Q: The target is a flowering-plant thioredoxin, a small protein that reduces disulfide bonds.

Target sequence: MAAGEGQVIAPNSVDEWKQLFQKGVESNKLVVVDFTASWCGPCRFIAPILAEIAKKTPHVIVAKVDVDELKVLTAYCLLYCIPLYISQPVAAEFGVEAMPTFVFLKEGKEIDRVVGARKEELQAKITQHGTVVA

Starting antibody Fv: VH: EVQLVESGGGLVQPGGSLRLSCAASGFTGPTPLAHWVRQAPGKGLEWVAGIILSLGKGYYADSVKGRFTISADTSKNTAYLQMNSLRAEDTAVYYCARGEGKDNAFFAYWGQGTLVTVSS VL: DIQMTQSPSSLSASVGDRVTITCRASQDVYNDLAWYQQKPGKAPKLLISWADRLQSGVPSRFSGSGSGTDFTLTISSLQPEDFATYYCQQSLDPLGTFGQGTKVEIK

Backbone model:
Amino acid sequence: MAAGEGQVIAPNSVDEWKQLFQKGVESNKLVVVDFTASWCGPCRFIAPILAEIAKKTPHVIVAKVDVDELKVLTAYCLLYCIPLYISQPVAAEFGVEAMPTFVFLKEGKEIDRVVGARKEELQAKITQHGTVVA
Amino acid sequence: EVQLVESGGGLVQPGGSLRLSCAASGFTGPTPLAHWVRQAPGKGLEWVAGIILSLGKGYYADSVKGRFTISADTSKNTAYLQMNSLRAEDTAVYYCARGEGKDNAFFAYWGQGTLVTVSS
Amino acid sequence: DIQMTQSPSSLSASVGDRVTITCRASQDVYNDLAWYQQKPGKAPKLLISWADRLQSGVPSRFSGSGSGTDFTLTISSLQPEDFATYYCQQSLDPLGTFGQGTKVEIK
């Protein structure tokens, strides 16, 4: 059993987030990111449900990111590719505008999402995308 | 001591514009949201707009959508309400409101309000 | 949009009475509900957050209950300083809709 399997992983730093993202890419596992906030009541409601799902599906990487706490520097290419760095939330990079939002990633690319505390839809999509096709 | 101070209210003609400001100070915990709430004379409270400060994403009541814009300058710890195409029914005392910590989803702190009067 | 309907819109009561105010949401708001007290000429004061969590400095005669769509504010023994207008407010992201208010008057 690899470290972190069966648990909701909460990166506490930009470096931890980048490591989690890269682990998802390298492992070819489904990554489900719960974009959450402390002021979000539905987020509190679905949190124990997500934890139980993570426990039952250890082959899926489940993470949560607070929209107010993690920011990354995003490089933009300006004139003659002189970099412009803008600090923005991880949630903004995924276009998250409501909480909770669950983003489904494979190989670093978003393949699906669930907006809102939609328990049944969340479970169905984790099952759908977490099944290895071979 | 937590303080919220509104400014920018006044008398304006219908169709006119005003920009309200809310300067915040004294918070020790996270304040992820800022809101505007209005109260017309003799009437109840009406939530007008809110912003998720980290995302810069504004949300609006249907009564003001398309006419009002909420924004913030985090370097100045100030939220703004740009009010365009004002109507007589927009006449109200406008409060800014925020929460902190465990109550950051609710309005634990209020300013004293700024009066906007829309009249010809 | 979430509609918040308070009942009653006004009531008359005597000091010592038990007062109950109800609030109904048009859809599930979980426990994202607050109660406010407002006296004339003043900004509202937060009494209860998360449906039932009493704010610091608020007398224990105030209590809140409910979840989902039906919520209640109770004042167990009305005091002279409690004559005011009371509002419920849902705070489900992103909307912050208030009920229309309940005015509590001296009988």

Where does the antibody sit?

A: It covers the target's exposed W39, the helix bearing G41, P42, R44 and F45, and a nonpolar patch around P89 and A92, flanked by acidic D68 and E97. All structures and outcomes here are computed rather than measured, so experiments might disagree. H: and L: mark the antibody's heavy and light chains, each numbered sequentially; target residues have no prefix.

Q: What does H:A105L do in the first round?

A: It is a large predicted loss. In CDR-H3, H:A105 rests against W39, whereas the leucine variant cannot be placed reliably on the target. There may be room only for a small side chain.

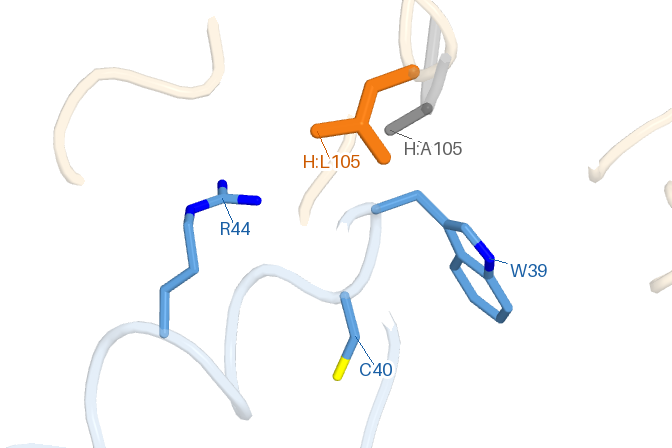
H:A105L beside target W39, C40 and R44, with the old side chain gray, the new one orange and the target blue. These views use one predicted model apiece and draw its polar contacts as dashes; some don't hold up in repeat predictions, and the text doesn't count them.

Q: What about H:L33F+H:S54D+H:L55V?

A: The calculation strongly disfavors it. Originally H:L33 touches W39, H:S54 hydrogen-bonds to D68 and the V67 backbone, and H:L55 meets P89 and A92. The variant has no dependable binding geometry. Aspartate might repel D68, but no mutation is isolated.

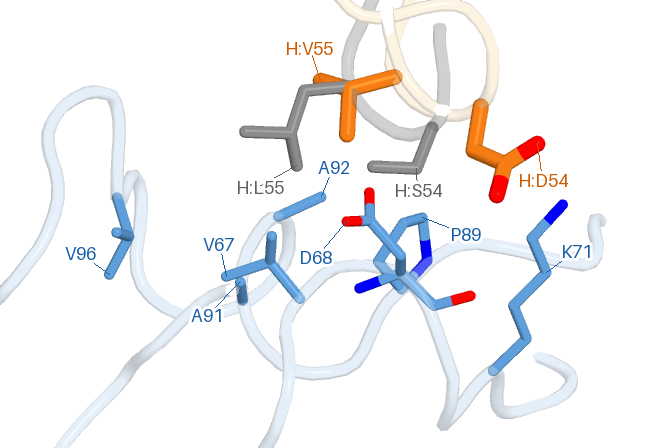
H:S54D+H:L55V near target V67, D68 and P89, with the variant overlaid on the earlier pose.

Q: And H:K57N+H:N104H+H:A105V?

A: This is predicted to be very harmful. It replaces the lysine salt-bridged to E97, the asparagine hydrogen-bonded to S38 and the alanine against W39. The resulting pose is too uncertain to apportion blame.

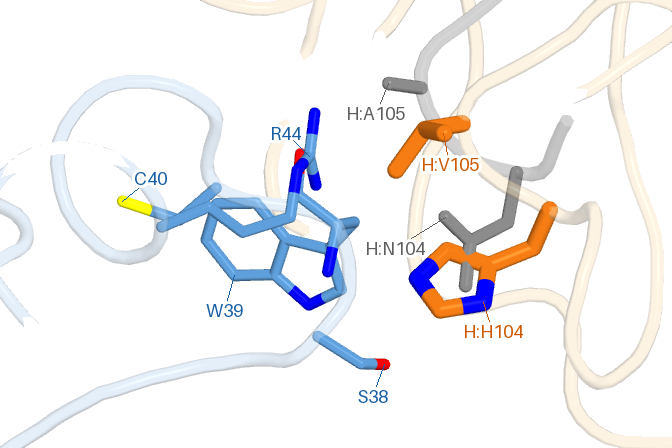
H:N104H+H:A105V near target S38 and W39.

Q: How does L:L92W fare?

A: It is a predicted gain and becomes the baseline, the design that later mutations build on. In CDR-L3, leucine reaches only P42, while tryptophan covers G41, P42 and F45, suggesting that a broad ring suits this nonpolar helix surface.

Nearby, L:D32 trades a hydrogen bond to the G41 backbone for a salt bridge with R44, L:Y30 leaves P42, and L:W50 leaves G41. H:L55 also picks up V67 and M99.

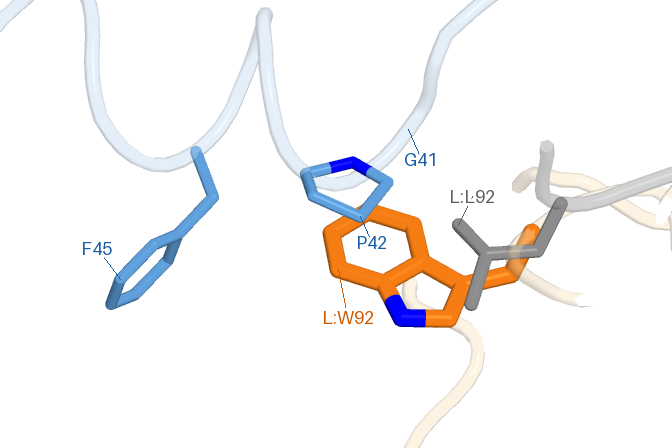
L:L92W against target G41, P42 and F45, with the old binder overlaid on the new pose.

Q: What happens with L:W92H?

A: Histidine is predicted to be highly deleterious, so tryptophan stays. The smaller, more polar ring keeps P42 but gives up G41 and F45, and H:L55 loses V67. Covering the helix appears to matter.

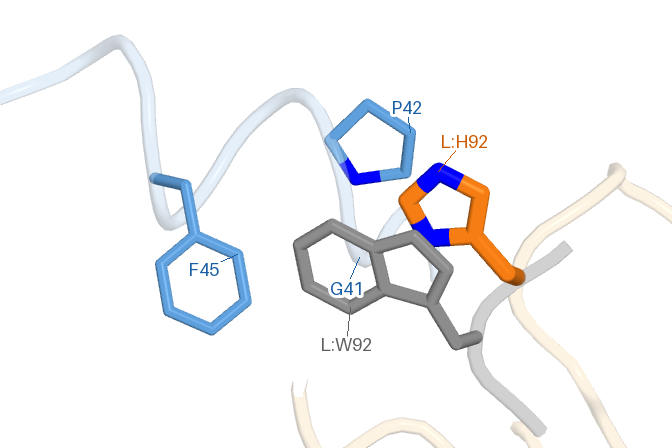
L:W92H beside target G41, P42 and F45.

Q: What about H:L55Y?

A: The variant is expected to be a weaker binder. This CDR-H2 tyrosine keeps P89, reaches A91 and V96, and hydrogen-bonds to the V96 backbone. That apparently fails to repay the lost packing on V67, A92 and M99 and the lost bond from H:S54 to V67.

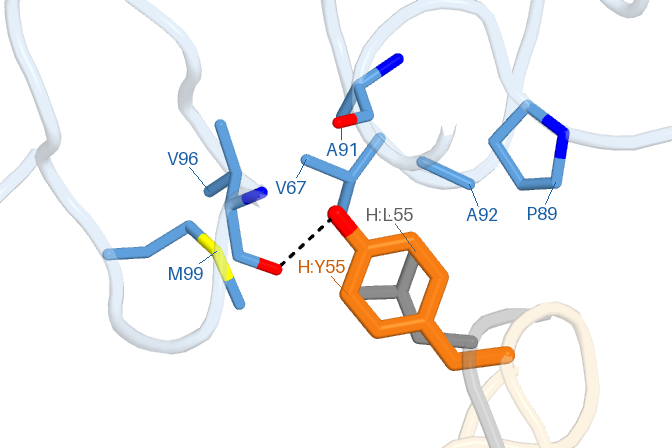
H:L55Y among target V67, P89, A92, V96 and M99.

Q: And next door, H:S54T?

A: It is a predicted loss. Threonine keeps serine's hydrogen bonds to D68 and the V67 backbone and adds packing against D68, so the contacts do not explain the result.

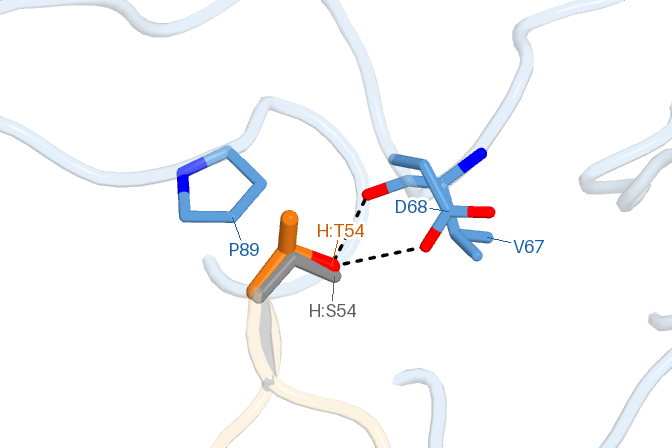
H:S54T beside target V67 and D68.

Q: What does H:N104S do?

A: It is predicted to be beneficial and joins L:L92W in the baseline. Asparagine bonds to S38 and lies against W39, whereas serine only grazes W39. H:A105 also leaves W39, while H:K102 settles against S38. A shorter side chain may let CDR-H3 sit more comfortably, though the contacts alone do not account for the gain.

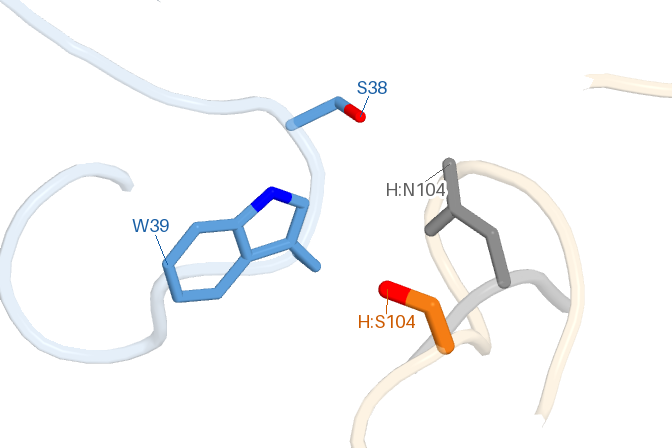
H:N104S beside target S38 and W39.

Q: How about L:Y30F?

A: The change is predicted to be roughly neutral, and the baseline keeps tyrosine. Either CDR-L1 ring leans on F45, so the hydroxyl seems to contribute little.

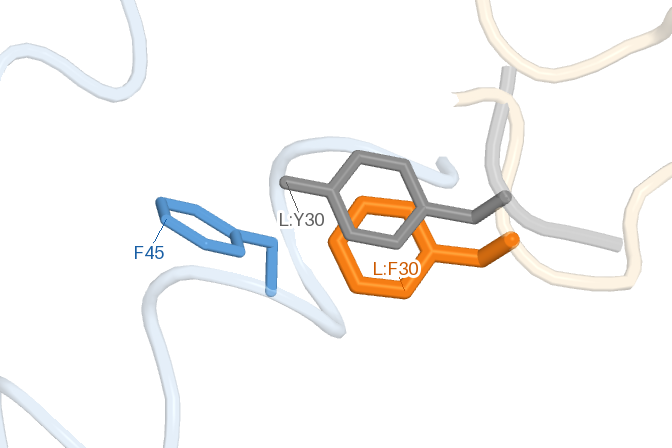
L:Y30F beside target F45.

Q: What comes of the round with H:L33F+H:S54K+H:K57S?

A: It brings a large predicted loss. The mutations alter a W39 contact, replace the serine bonded to V67 and D68, and remove the charge paired with E97. No trustworthy pose emerges, and their separate effects are unknown.

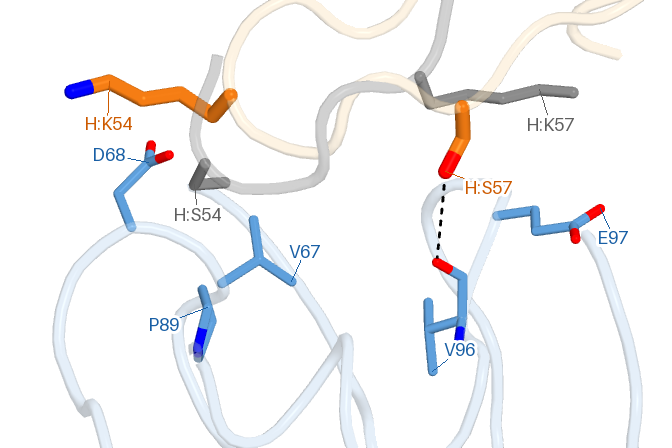
H:S54K+H:K57S near target V67, D68 and E97.

Q: And H:L55F?

A: The calculation disfavors it. Phenylalanine retains V67 and M99 and exchanges A92 for P89, A91 and V96. Meanwhile H:S54 loses its bond to V67 and H:K57 its packing against E97, so the wider coverage may come at its neighbors' expense.

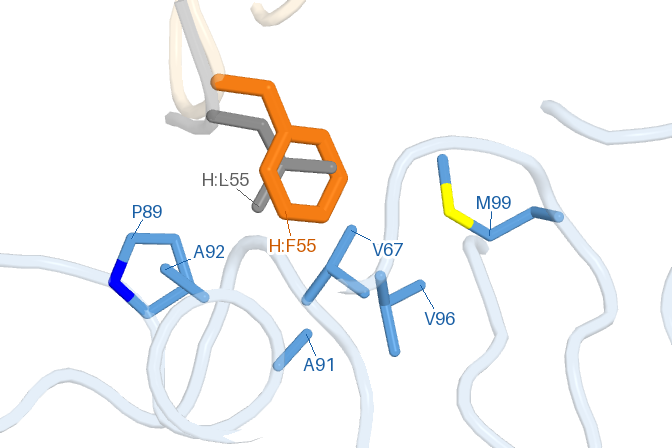
H:L55F among target V67, P89, A91, V96 and M99.

Q: What about H:P32V+H:L33F+L:D32E?

A: This is expected to be a much weaker binder. In the baseline, both CDR-H1 residues touch W39 and L:D32 pairs with R44; the variant's placement is unreliable. Every combination containing H:L33F fares this way, hinting at crowding near W39, but that mutation never appears alone.

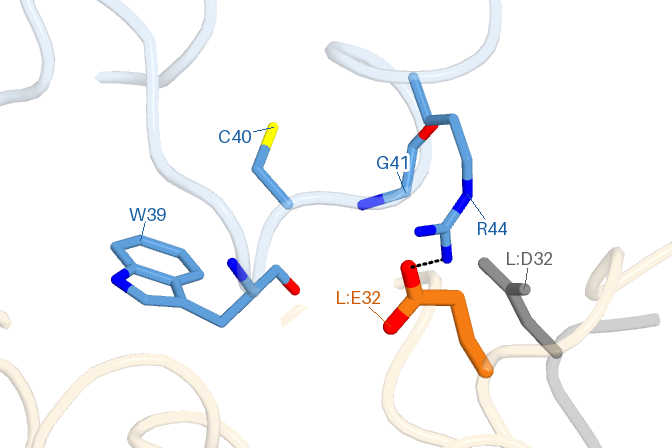
L:D32E near target W39, G41 and R44.

Q: How does H:L55Y+H:S104M+L:N31S fare?

A: It is predicted to be very harmful. Tyrosine again bonds to the V96 backbone while abandoning V67 and M99. Methionine presses against W39, H:K102 leaves S38, and H:K57 loses its packing on E97. Neither residue at L:31 makes a lasting contact. The earlier tyrosine result suggests it contributes, but its share is unclear.

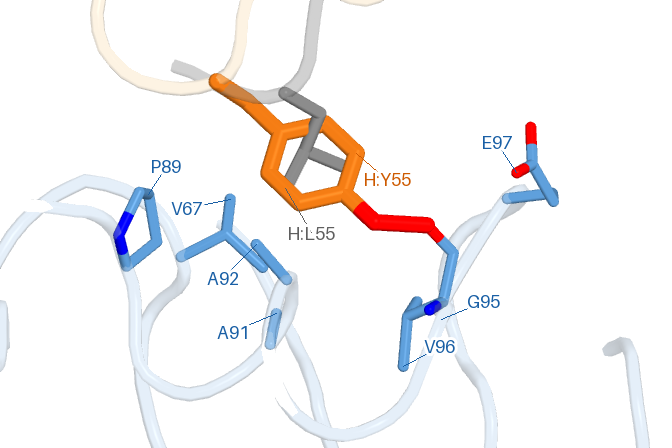
H:L55Y near target P89, A91, A92 and V96.

Q: What does H:S54W do?

A: The calculation strongly disfavors it. Tryptophan swaps serine's hydrogen bonds for packing on V67, P89 and A92. H:L55 shifts from A92 to E97, and H:K57 loses its salt bridge, although H:A105 regains W39. The bulky ring probably intrudes on its neighbor's patch.

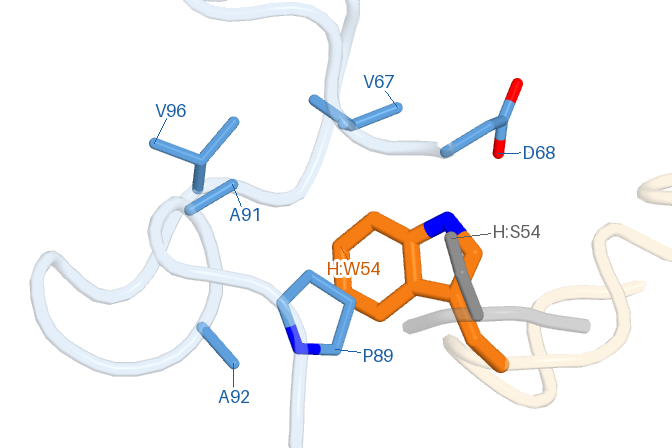
H:S54W near target V67, D68, P89 and A92.

Q: And H:P32Y+H:L55W+L:P94L?

A: Together they are predicted to be helpful, and all enter the baseline. H:Y32 keeps proline's contact with W39 and adds D68. H:W55 retains leucine's V67, A92 and M99 while adding P89, A91 and V96. L:L94 reaches W39, where proline has no consistent contact.

H:S54 loses its bond to V67 but packs against D68 and bonds to K71 through its own backbone, and the L:D32 salt bridge to R44 disappears. Fuller nonpolar coverage plausibly explains the gain, though no single mutation can take the credit.

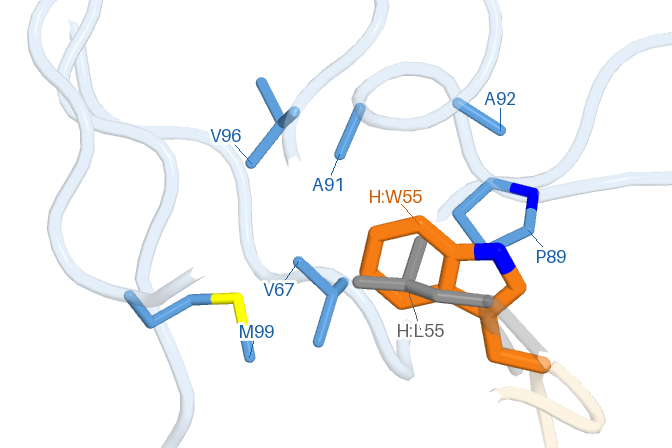
H:L55W among target V67, P89, A91, A92, V96 and M99.

Q: What about H:Y32F?

A: It is predicted to be harmless, with no clear benefit, so tyrosine stays. Both rings touch W39 and D68, suggesting that the hydroxyl is dispensable.

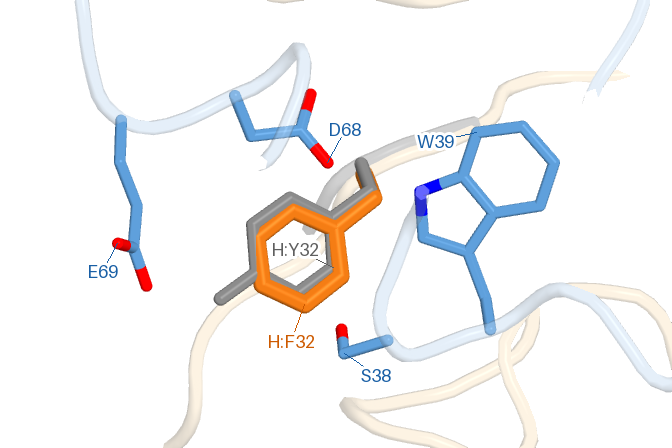
H:Y32F beside target W39 and D68.

Q: Which design ranks highest overall?

A: The one carrying H:P32Y+H:L55W+H:N104S+L:L92W+L:P94L. It is expected to be a much stronger binder than the start, and its interface is modelled with confidence.

Its sequence: VH: EVQLVESGGGLVQPGGSLRLSCAASGFTGPTYLAHWVRQAPGKGLEWVAGIILSWGKGYYADSVKGRFTISADTSKNTAYLQMNSLRAEDTAVYYCARGEGKDSAFFAYWGQGTLVTVSS VL: DIQMTQSPSSLSASVGDRVTITCRASQDVYNDLAWYQQKPGKAPKLLISWADRLQSGVPSRFSGSGSGTDFTLTISSLQPEDFATYYCQQSWDLLGTFGQGTKVEIK

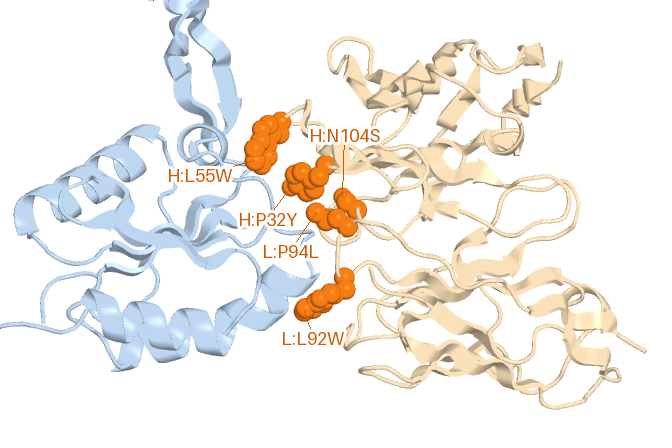
The whole complex, with the target pale blue, the binder pale orange and side chains that differ from the start as orange spheres.

Q: What does this target want from a binder?

A: The predictions favor surrounding W39 with aromatic and aliphatic side chains, here H:Y32, H:L33, H:I52 and L:L94, while keeping H:104 and H:105 small. On the helix they favor tryptophan at L:92, accompanied by L:W50 against R44 and L:Y30 against F45. Tyrosine and phenylalanine serve about equally at L:30 and H:32.

On the nonpolar patch, leucine at H:55 is preferred to phenylalanine or tyrosine, and tryptophan features in the best combination. Only leucine and tryptophan touch V67, A92 and M99 together. At the acidic edges, the favored design keeps H:S54 bonded to D68, H:K57 paired with E97 and H:Y59 bonded to the E97 backbone.

The predictions argue against leucine at H:105, histidine at L:92 and enlarging H:S54, even to threonine. H:L33F and replacements of H:K57 also look risky, though that evidence comes only from combined mutations.